# Nanobody variants against a ribosomal L7Ae family protein

The target is a ribosomal L7Ae/L30e/S12e/Gadd45 family protein from the DPANN group.

Target sequence: MSVEDLKKIINENIIIGTDRVIKGLKNNKIKKVFLASNCKKQTKEDILHYAKLGKIQVVELNIPNEEVGIVCKKPFSISVIGY

Starting nanobody, numbered sequentially along the chain: EVQLVESGGGLVQAGGSLRLFCAASGFTSGYYIMAWLRQAPGKRREWVADIDPGGIAFYADSVKDRFTISRDNAKNTVSLQMNSLKPEDTAIYFCARTRDGDVDPDGENPDSWAYWGQGTQVTVSS

Computed backbone of the complex, before any changes:
Amino acid sequence: MSVEDLKKIINENIIIGTDRVIKGLKNNKIKKVFLASNCKKQTKEDILHYAKLGKIQVVELNIPNEEVGIVCKKPFSISVIGY
Amino acid sequence: EVQLVESGGGLVQAGGSLRLFCAASGFTSGYYIMAWLRQAPGKRREWVADIDPGGIAFYADSVKDRFTISRDNAKNTVSLQMNSLKPEDTAIYFCARTRDGDVDPDGENPDSWAYWGQGTQVTVSS
């Protein structure tokens, strides 16, 4: 499922953070976006807007941003990832 | 405390190249974004480029394809290779970085950058 898909790509060049993922979407550098289950509403709306323009899949994970950070082996919470 | 020191600025003719360097000292471990910003006379400070620890970089449209930001995590340096320079690139160039763990800077918001260098002057003559 979605978390397993995230685990498959964590060793690649992932993009972390809302503004940087939006920059990546605008620059056609992103194939897929992952959102934490507790991603803020405005952030999700902004990501969906830019992803729709580029026809990029957005995966809404069933784990919160703290757990996304752990899955990505980072010492901070992560709400938005681009691949 | 984190200190950033820029170097490499100077006078160059239009069409020329220049490479800026930024050396970081102090508490440099952790995960943070490095950036270059610039301020031309009478204008607002402008984001130029930023780079994450993995080397993923983004550029302002005005410098895209002419400037390259690079980062050496082992030496705690960031550089800006500037090619095909134009008179409108004339500005004071500042090295900046986020706080540790701040992975989502808004480049145009000055509050995103917690630490700043003193700046280095770049002058491009016609």

All structures and binding changes here come from computation on predicted interfaces, and none is measured.

## The three binding loops

Problem 1. Would Ile56→Asp + Ala57→Glu tighten or loosen the starting nanobody's grip on the target?

Solution. Loosen it greatly, the prediction says. In the binder's CDR2, Ile56 rests against target Asn13 and Ile15 and has a backbone hydrogen bond to Arg20, while Ala57 has one to target Lys29. The variant cannot be placed reliably. Charge beside the nonpolar Ile15 is a plausible cost, but the mutations are not tested separately.

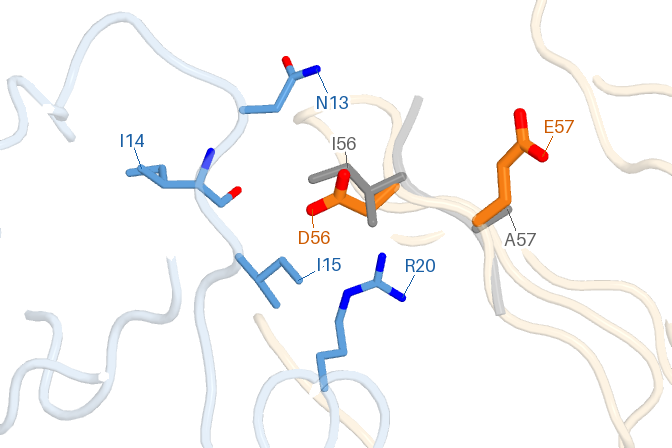
Ile56→Asp + Ala57→Glu laid onto the earlier pose, with old side chains gray, new ones orange, and target Asn13, Ile14, Ile15 and Arg20 blue. Throughout, dashed lines are the polar contacts of just the one model drawn; some don't hold up in repeat predictions, and the text doesn't count them.

Problem 2. Should Tyr31→Phe + Ile56→Asp be a priority when choosing binders to make?

Solution. No, predicted binding falls steeply. Binder Tyr31 in CDR1 lies against target Phe76, and the variant has no dependable pose. Phenylalanine keeps the ring, so suspicion falls on Asp56, shared with the previous step, though neither mutation is isolated.

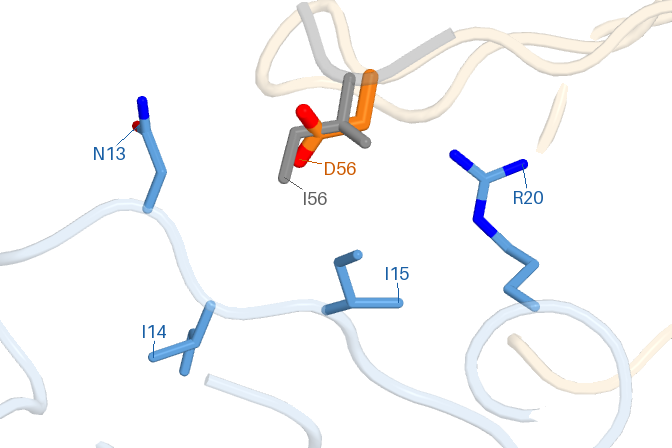
Ile56→Asp beside target Asn13, Ile14, Ile15 and Arg20.

Problem 3. Is Val103→Ile + Asp104→Thr an improvement or a regression over the start?

Solution. A large predicted regression. In CDR3, Val103 contacts target Ile16 and Phe76, while Asp104 lies along target Gly17, Thr18 and Asp19, hydrogen-bonding to the backbone of the last two. The new contacts are uncertain; extra bulk or branching may fit poorly so near the target's main chain.

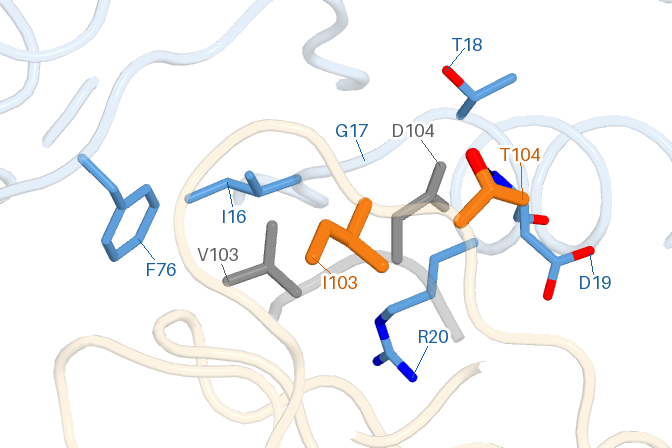
Val103→Ile + Asp104→Thr with target Ile16 through Arg20 and Phe76.

Problem 4. Is the Asp52→Glu + Pro105→Val variant a stronger binder than the start?

Solution. No, it is computed to be about equivalent and is not kept. Glu52 retains the salt bridge to target Arg20 and also reaches Ile15, as does binder Phe58. Val105 gains packing and a backbone hydrogen bond with Arg20, but binder Ile56 loses its own bond there. The gains and the loss may cancel.

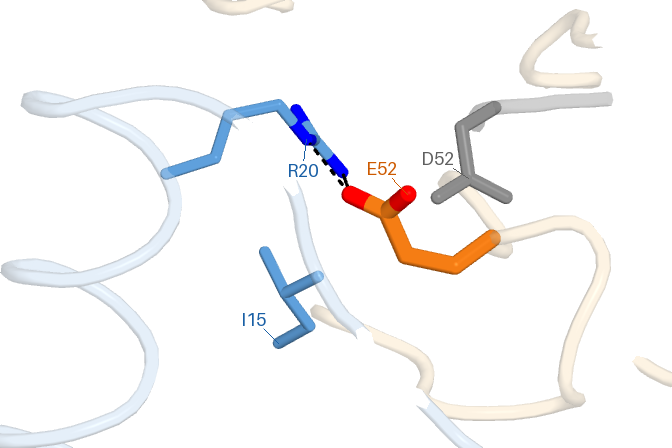
Asp52→Glu with target Ile15 and Arg20.

Problem 5. Does Asp106→Asn give the target a stronger partner?

Solution. No, a far weaker one is predicted. Binder Asp106 sits near target Asp19, so removing its charge might seem to relieve repulsion. Yet no convincing complex emerges, and the contacts do not explain why.

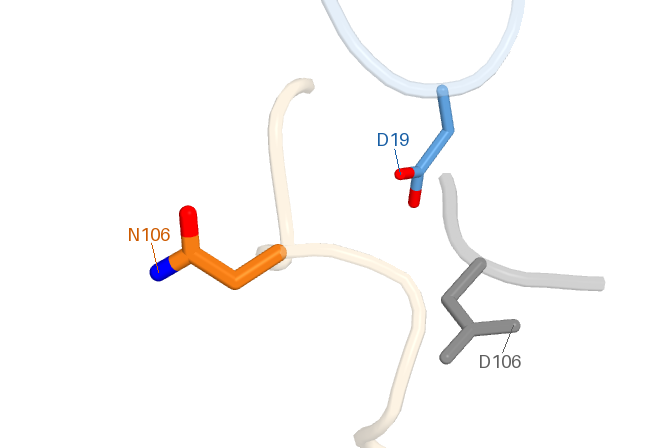
Asp106→Asn laid onto the earlier pose near target Asp19.

## Around the target's Arg20 and Lys23

Problem 6. Is there any binding benefit from Asp52→Ile?

Solution. None; it is a predicted liability. Isoleucine cannot replace the salt bridge from binder Asp52 to target Arg20, and the variant's placement is uncertain. Since glutamate is tolerated in step 4, charge probably matters more here than length.

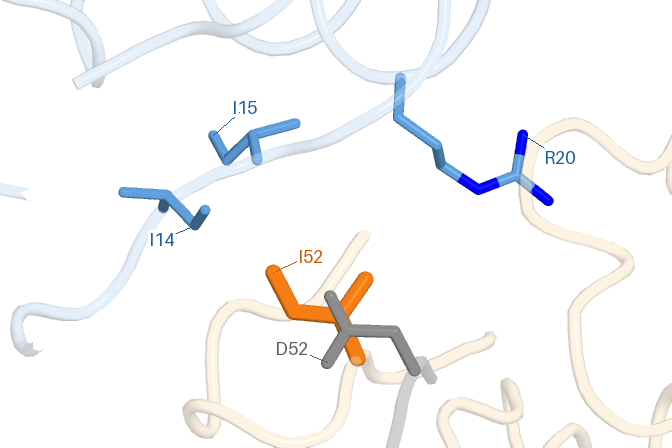
Asp52→Ile with target Ile14, Ile15 and Arg20.

Problem 7. Would Asp50→Gly + Ile56→Leu tighten or loosen the grip?

Solution. Loosen it sharply, as modelled. Binder Asp50 forms salt bridges with target Arg20 and Lys23, which glycine cannot do, and leucine reshapes the side chain facing target Ile15. No trustworthy pose results, and either mutation could be responsible.

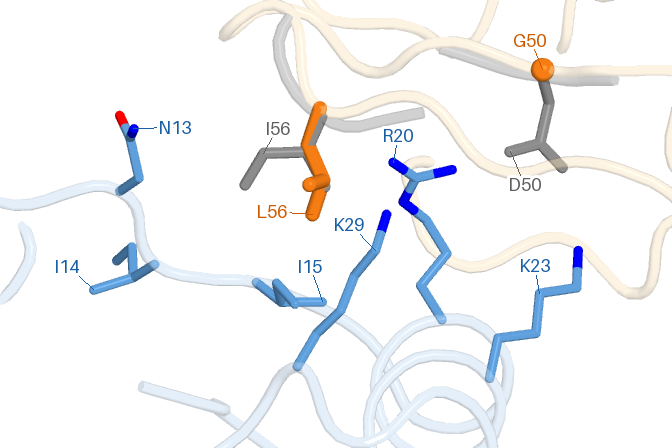
Asp50→Gly + Ile56→Leu laid onto the earlier pose, with target Asn13, Ile15, Arg20 and Lys23.

Problem 8. Does Tyr31→Leu + Ile51→Arg deserve priority?

Solution. No, expected binding drops a long way. Leu31 removes the aromatic ring that meets target Phe76. Binder Ile51 only grazes target Arg20, and arginine there adds a positive charge between the two acids that hold it. Both could hurt, but the variant's structure is too uncertain to tell.

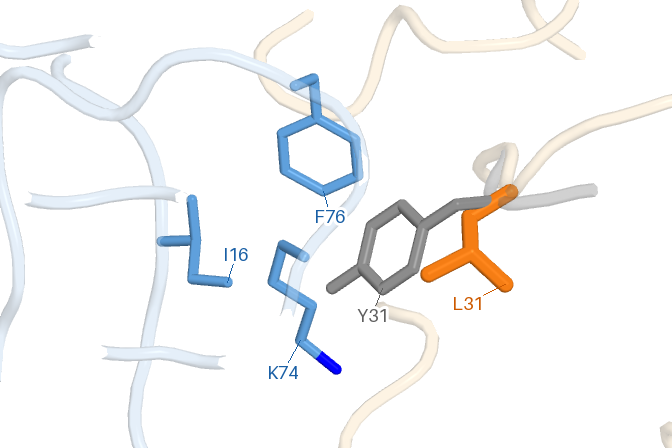
Tyr31→Leu laid onto the earlier pose, with target Ile16, Lys74 and Phe76.

Problem 9. In terms of binding, is Asp50→Glu an improvement or a regression?

Solution. A predicted improvement. Glu50 makes the same salt bridges as aspartate, to target Arg20 and Lys23. Its extra methylene may let the carboxylate meet both with better geometry. This variant replaces the start as the best design so far.

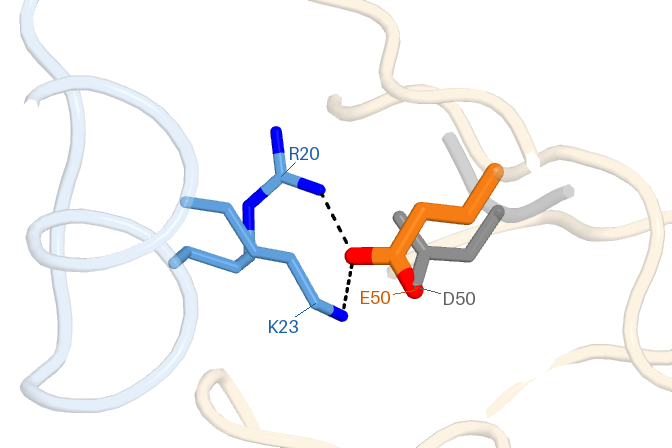
Asp50→Glu with target Arg20 and Lys23.

Problem 10. With Glu50 in place, is the Ile56→Leu variant a stronger binder?

Solution. No, it is computed to be much weaker. Ile56 fits against target Asn13 and Ile15, whereas the leucine variant yields no reliable arrangement. The two side chains share size and nonpolar character, so this single mutation suggests that the position of the branch matters.

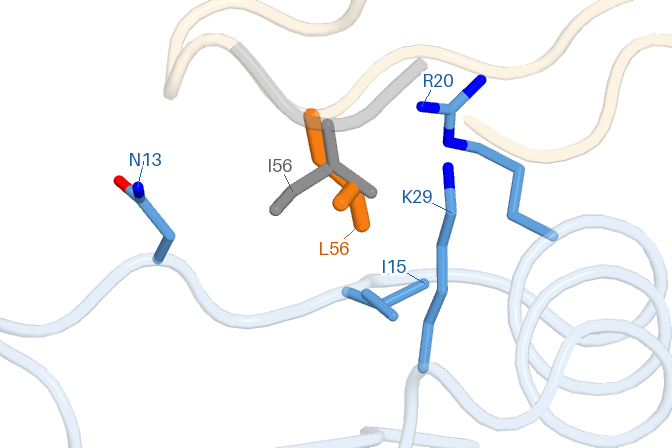
Ile56→Leu with target Asn13, Ile15, Arg20 and Lys29.

Problem 11. Does Ala57→Gln + Gly107→Trp give the target a stronger partner than the best design so far?

Solution. No, a much weaker one in the prediction. Gln57 loses the backbone hydrogen bond to target Lys29. Trp107 settles against target Asp19, and binder Phe58 and Asp104 gain contacts with target Lys29 and Thr18, respectively. The lost bond, or the strain of fitting larger residues, may outweigh these additions.

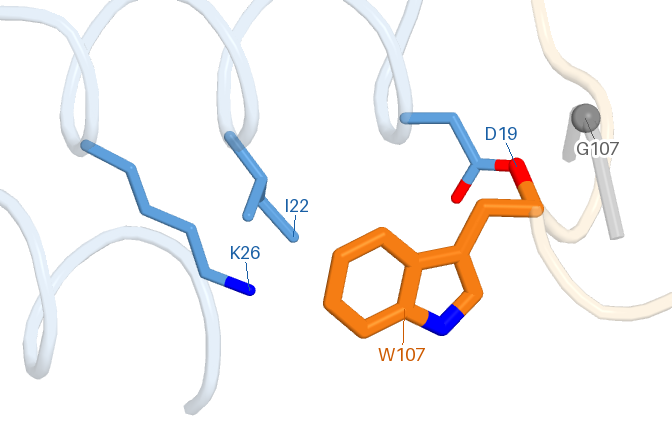
Gly107→Trp with the old binder laid onto the new pose, near target Asp19, Ile22 and Lys26.

Problem 12. Does Glu50→Leu bring any binding benefit?

Solution. None; it is modelled as a severe liability. Leucine offers no charge to target Arg20 and Lys23, and the binder can no longer be placed with confidence. This supports the idea that position 50 needs an acid.

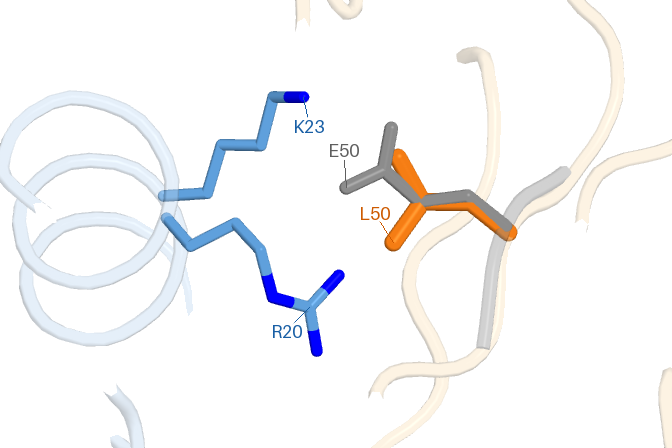
Glu50→Leu laid onto the earlier pose, with target Arg20 and Lys23.

## CDR3 and the edges of the site

Problem 13. Would Asp104→Asn + Pro105→Val tighten or loosen the hold on the target?

Solution. Tighten it, by prediction, and both mutations join Glu50 in the best design so far. Asn104 gives up the hydrogen bonds to the backbone of target Thr18 and Asp19, but also removes a negative charge near Asp19. Val105, like the proline, only skims the target. Binder Val103 gains contact with target Gly17, while binder Lys64 loses its hydrogen bond to target Asn27. Relief of repulsion or a freer loop could explain the gain.

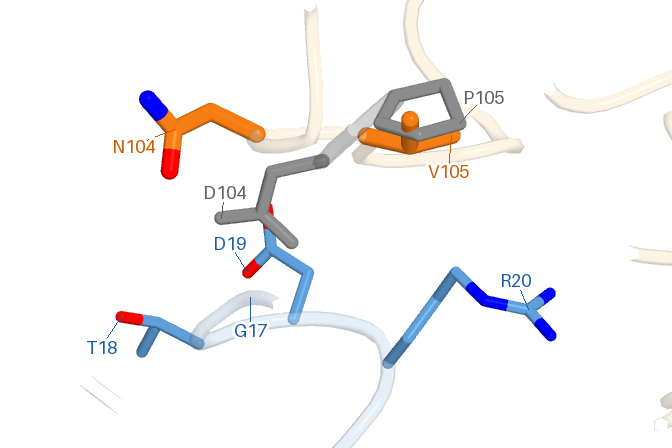
Asp104→Asn + Pro105→Val with target Gly17, Thr18, Asp19 and Arg20.

Problem 14. Should Glu50→Asp + Asn104→Asp be prioritized?

Solution. No, predicted binding falls. Asp50 bridges to target Arg20 but no longer to Lys23, and Asp104 does not recover its earlier hydrogen bonds. Binder Asp52 also loses packing against Arg20, and binder Asp106 its backbone bond to target Asp19. This fits the value of reach at position 50, without isolating position 104.

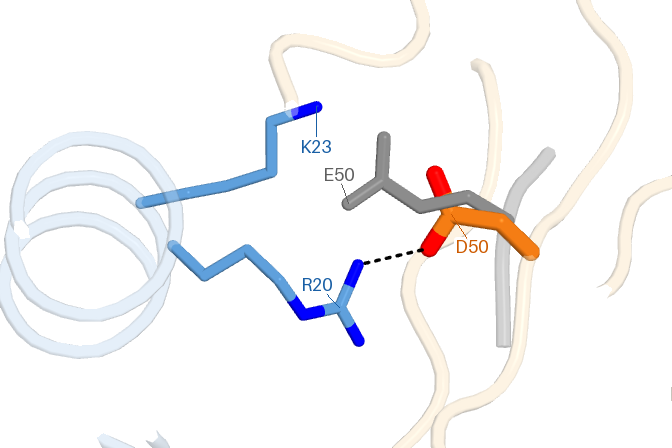
Glu50→Asp with target Arg20 and Lys23.

Problem 15. Is Tyr31→Phe + Gly107→Ala an improvement or a regression over the best design so far?

Solution. A computed regression. Binder Tyr31 now contacts target Ile16, Lys74 and Phe76, and phenylalanine loses Lys74. Ala107 merely brushes target Asp19 and Lys23. Binder Asn104 gains a hydrogen bond to the backbone of target Thr18, but binder Asp106 comes near the like-charged Asp19. Either the lost contact or that repulsion may be the cost.

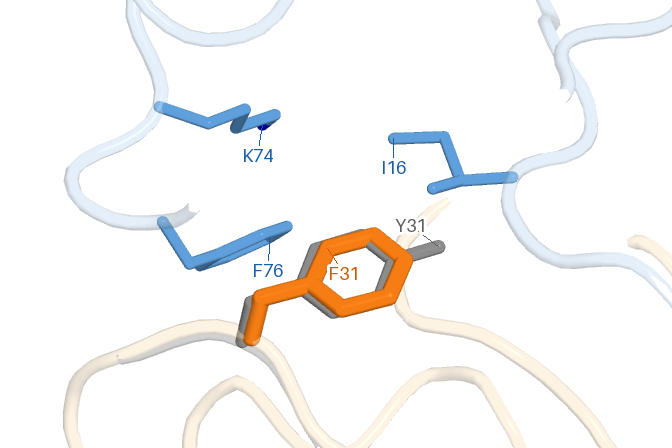
Tyr31→Phe with target Ile16, Lys74 and Phe76.

Problem 16. Is the Gly54→Ala + Ile56→Leu variant a stronger binder?

Solution. No, it is expected to be far weaker. Position 54 hardly reaches target Asn13 with either residue. Leu56 keeps the contact with target Ile15 and the backbone bond to Arg20 but loses Asn13. Step 10 suggests that leucine alone could account for the drop.

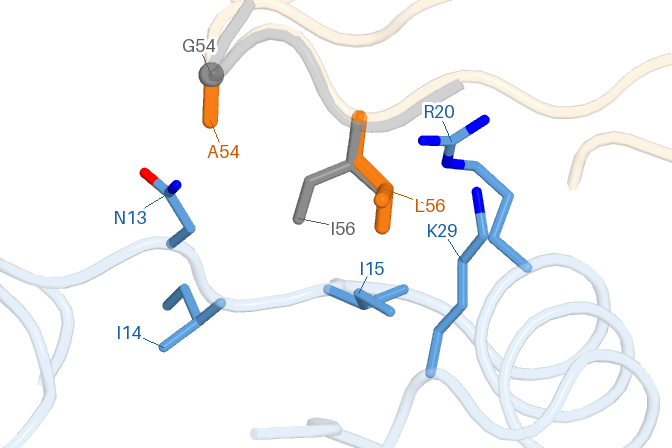
Gly54→Ala + Ile56→Leu with target Asn13, Ile14, Ile15, Arg20 and Lys29.

Problem 17. Does Asp106→Glu + Gly107→Thr give the target a stronger partner?

Solution. Yes, a stronger one is predicted, and both mutations are carried forward. Where glycine scarcely meets the target, Thr107 hydrogen-bonds to target Asp19 and Lys23 and adds a backbone bond to Asp19, which position 106 gives up. Binder Glu108 also comes to rest on Lys23. In exchange, binder Glu50 lies close to Asp19, and binder Tyr31 and Val103 lose target Lys74 and Gly17, respectively. The threonine's bonds plausibly drive the gain, though Glu106 may contribute.

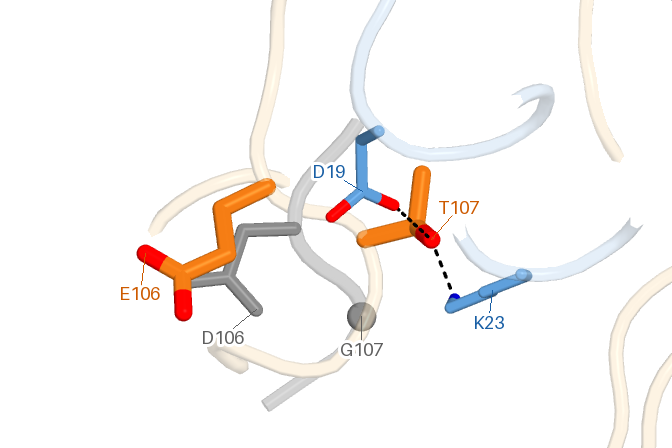
Asp106→Glu + Gly107→Thr with target Asp19 and Lys23.

Problem 18. Any binding benefit from Tyr31→Asn + Ile56→Val?

Solution. None; the pair is a large predicted liability. Asn31 leaves target Ile16 and Phe76 for Pro75. Val56 keeps the partners of isoleucine with one carbon fewer. Reduced nonpolar contact at either position may outweigh the new hydrogen bonds from binder Asn104 to target Thr18.

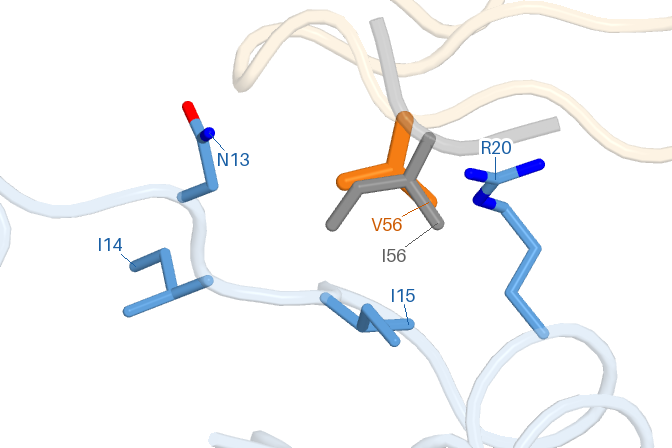
Ile56→Val with target Asn13, Ile14, Ile15 and Arg20.

Problem 19. Would Gly54→Asp + Ala57→Arg tighten or loosen the grip?

Solution. Loosen it greatly, as computed. Asp54 only grazes target Asn13 and Ile14. Arg57 loses the backbone hydrogen bond to target Lys29, as glutamine does in step 11, and brings a like charge near it. Binder Tyr31 regains target Lys74, and binder Glu50 is no longer close to target Asp19, but these apparently do not offset the lost bond or the loss of a flexible glycine.

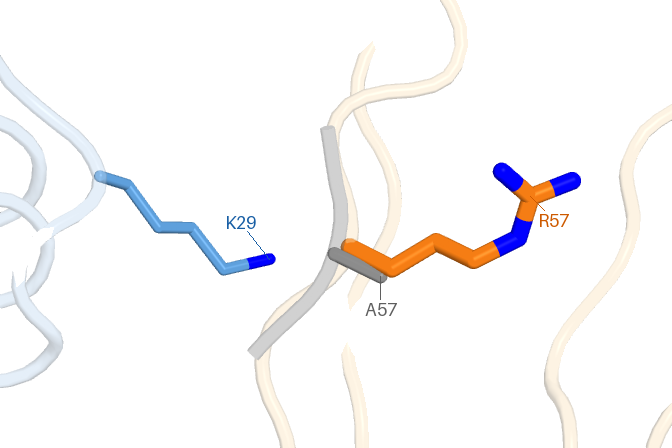
Ala57→Arg with target Lys29.

## The whole interface

The best design overall comes from step 17. It carries Asp50→Glu + Asp104→Asn + Pro105→Val + Asp106→Glu + Gly107→Thr, has a confidently modelled interface, and is predicted to bind far better than the start.

Final sequence: EVQLVESGGGLVQAGGSLRLFCAASGFTSGYYIMAWLRQAPGKRREWVAEIDPGGIAFYADSVKDRFTISRDNAKNTVSLQMNSLKPEDTAIYFCARTRDGDVNVETENPDSWAYWGQGTQVTVSS

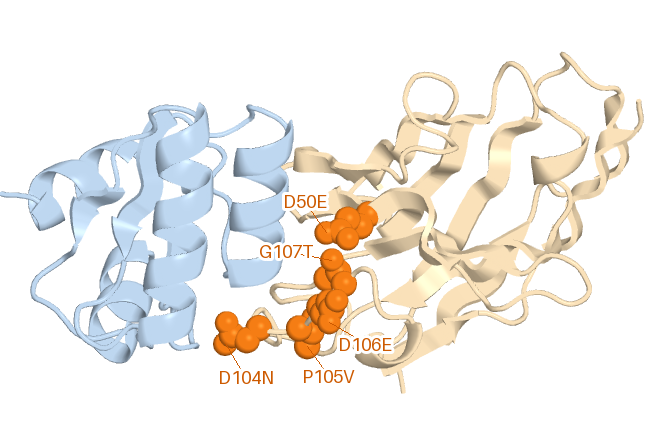
The final complex, with the target pale blue, the binder pale orange, and side chains that differ from the start as orange spheres.

The predictions favor a binder built around target Arg20 and Lys23. Glutamate at binder position 50 pairs with both, an acid at 52 adds a bridge to Arg20, and binder Ile33, Trp47 and Phe58 pack around the two basic side chains. Nearby, they favor isoleucine at 56 against target Asn13 and Ile15. Paired mutations also support keeping the small Ala57, with its backbone bond to target Lys29, and Tyr31 and Val103 against target Ile16 and Phe76.

Around target Asp19, the favored CDR3 has neutral Asn104 with Val105, and Glu106 with the hydrogen-bonding Thr107, each supported as a pair. The predictions argue against removing the acid at 50, 52 or 106, and against replacing Ile56 even with leucine. Less directly, they also disfavor long side chains at 57 and loss of the tyrosine at 31.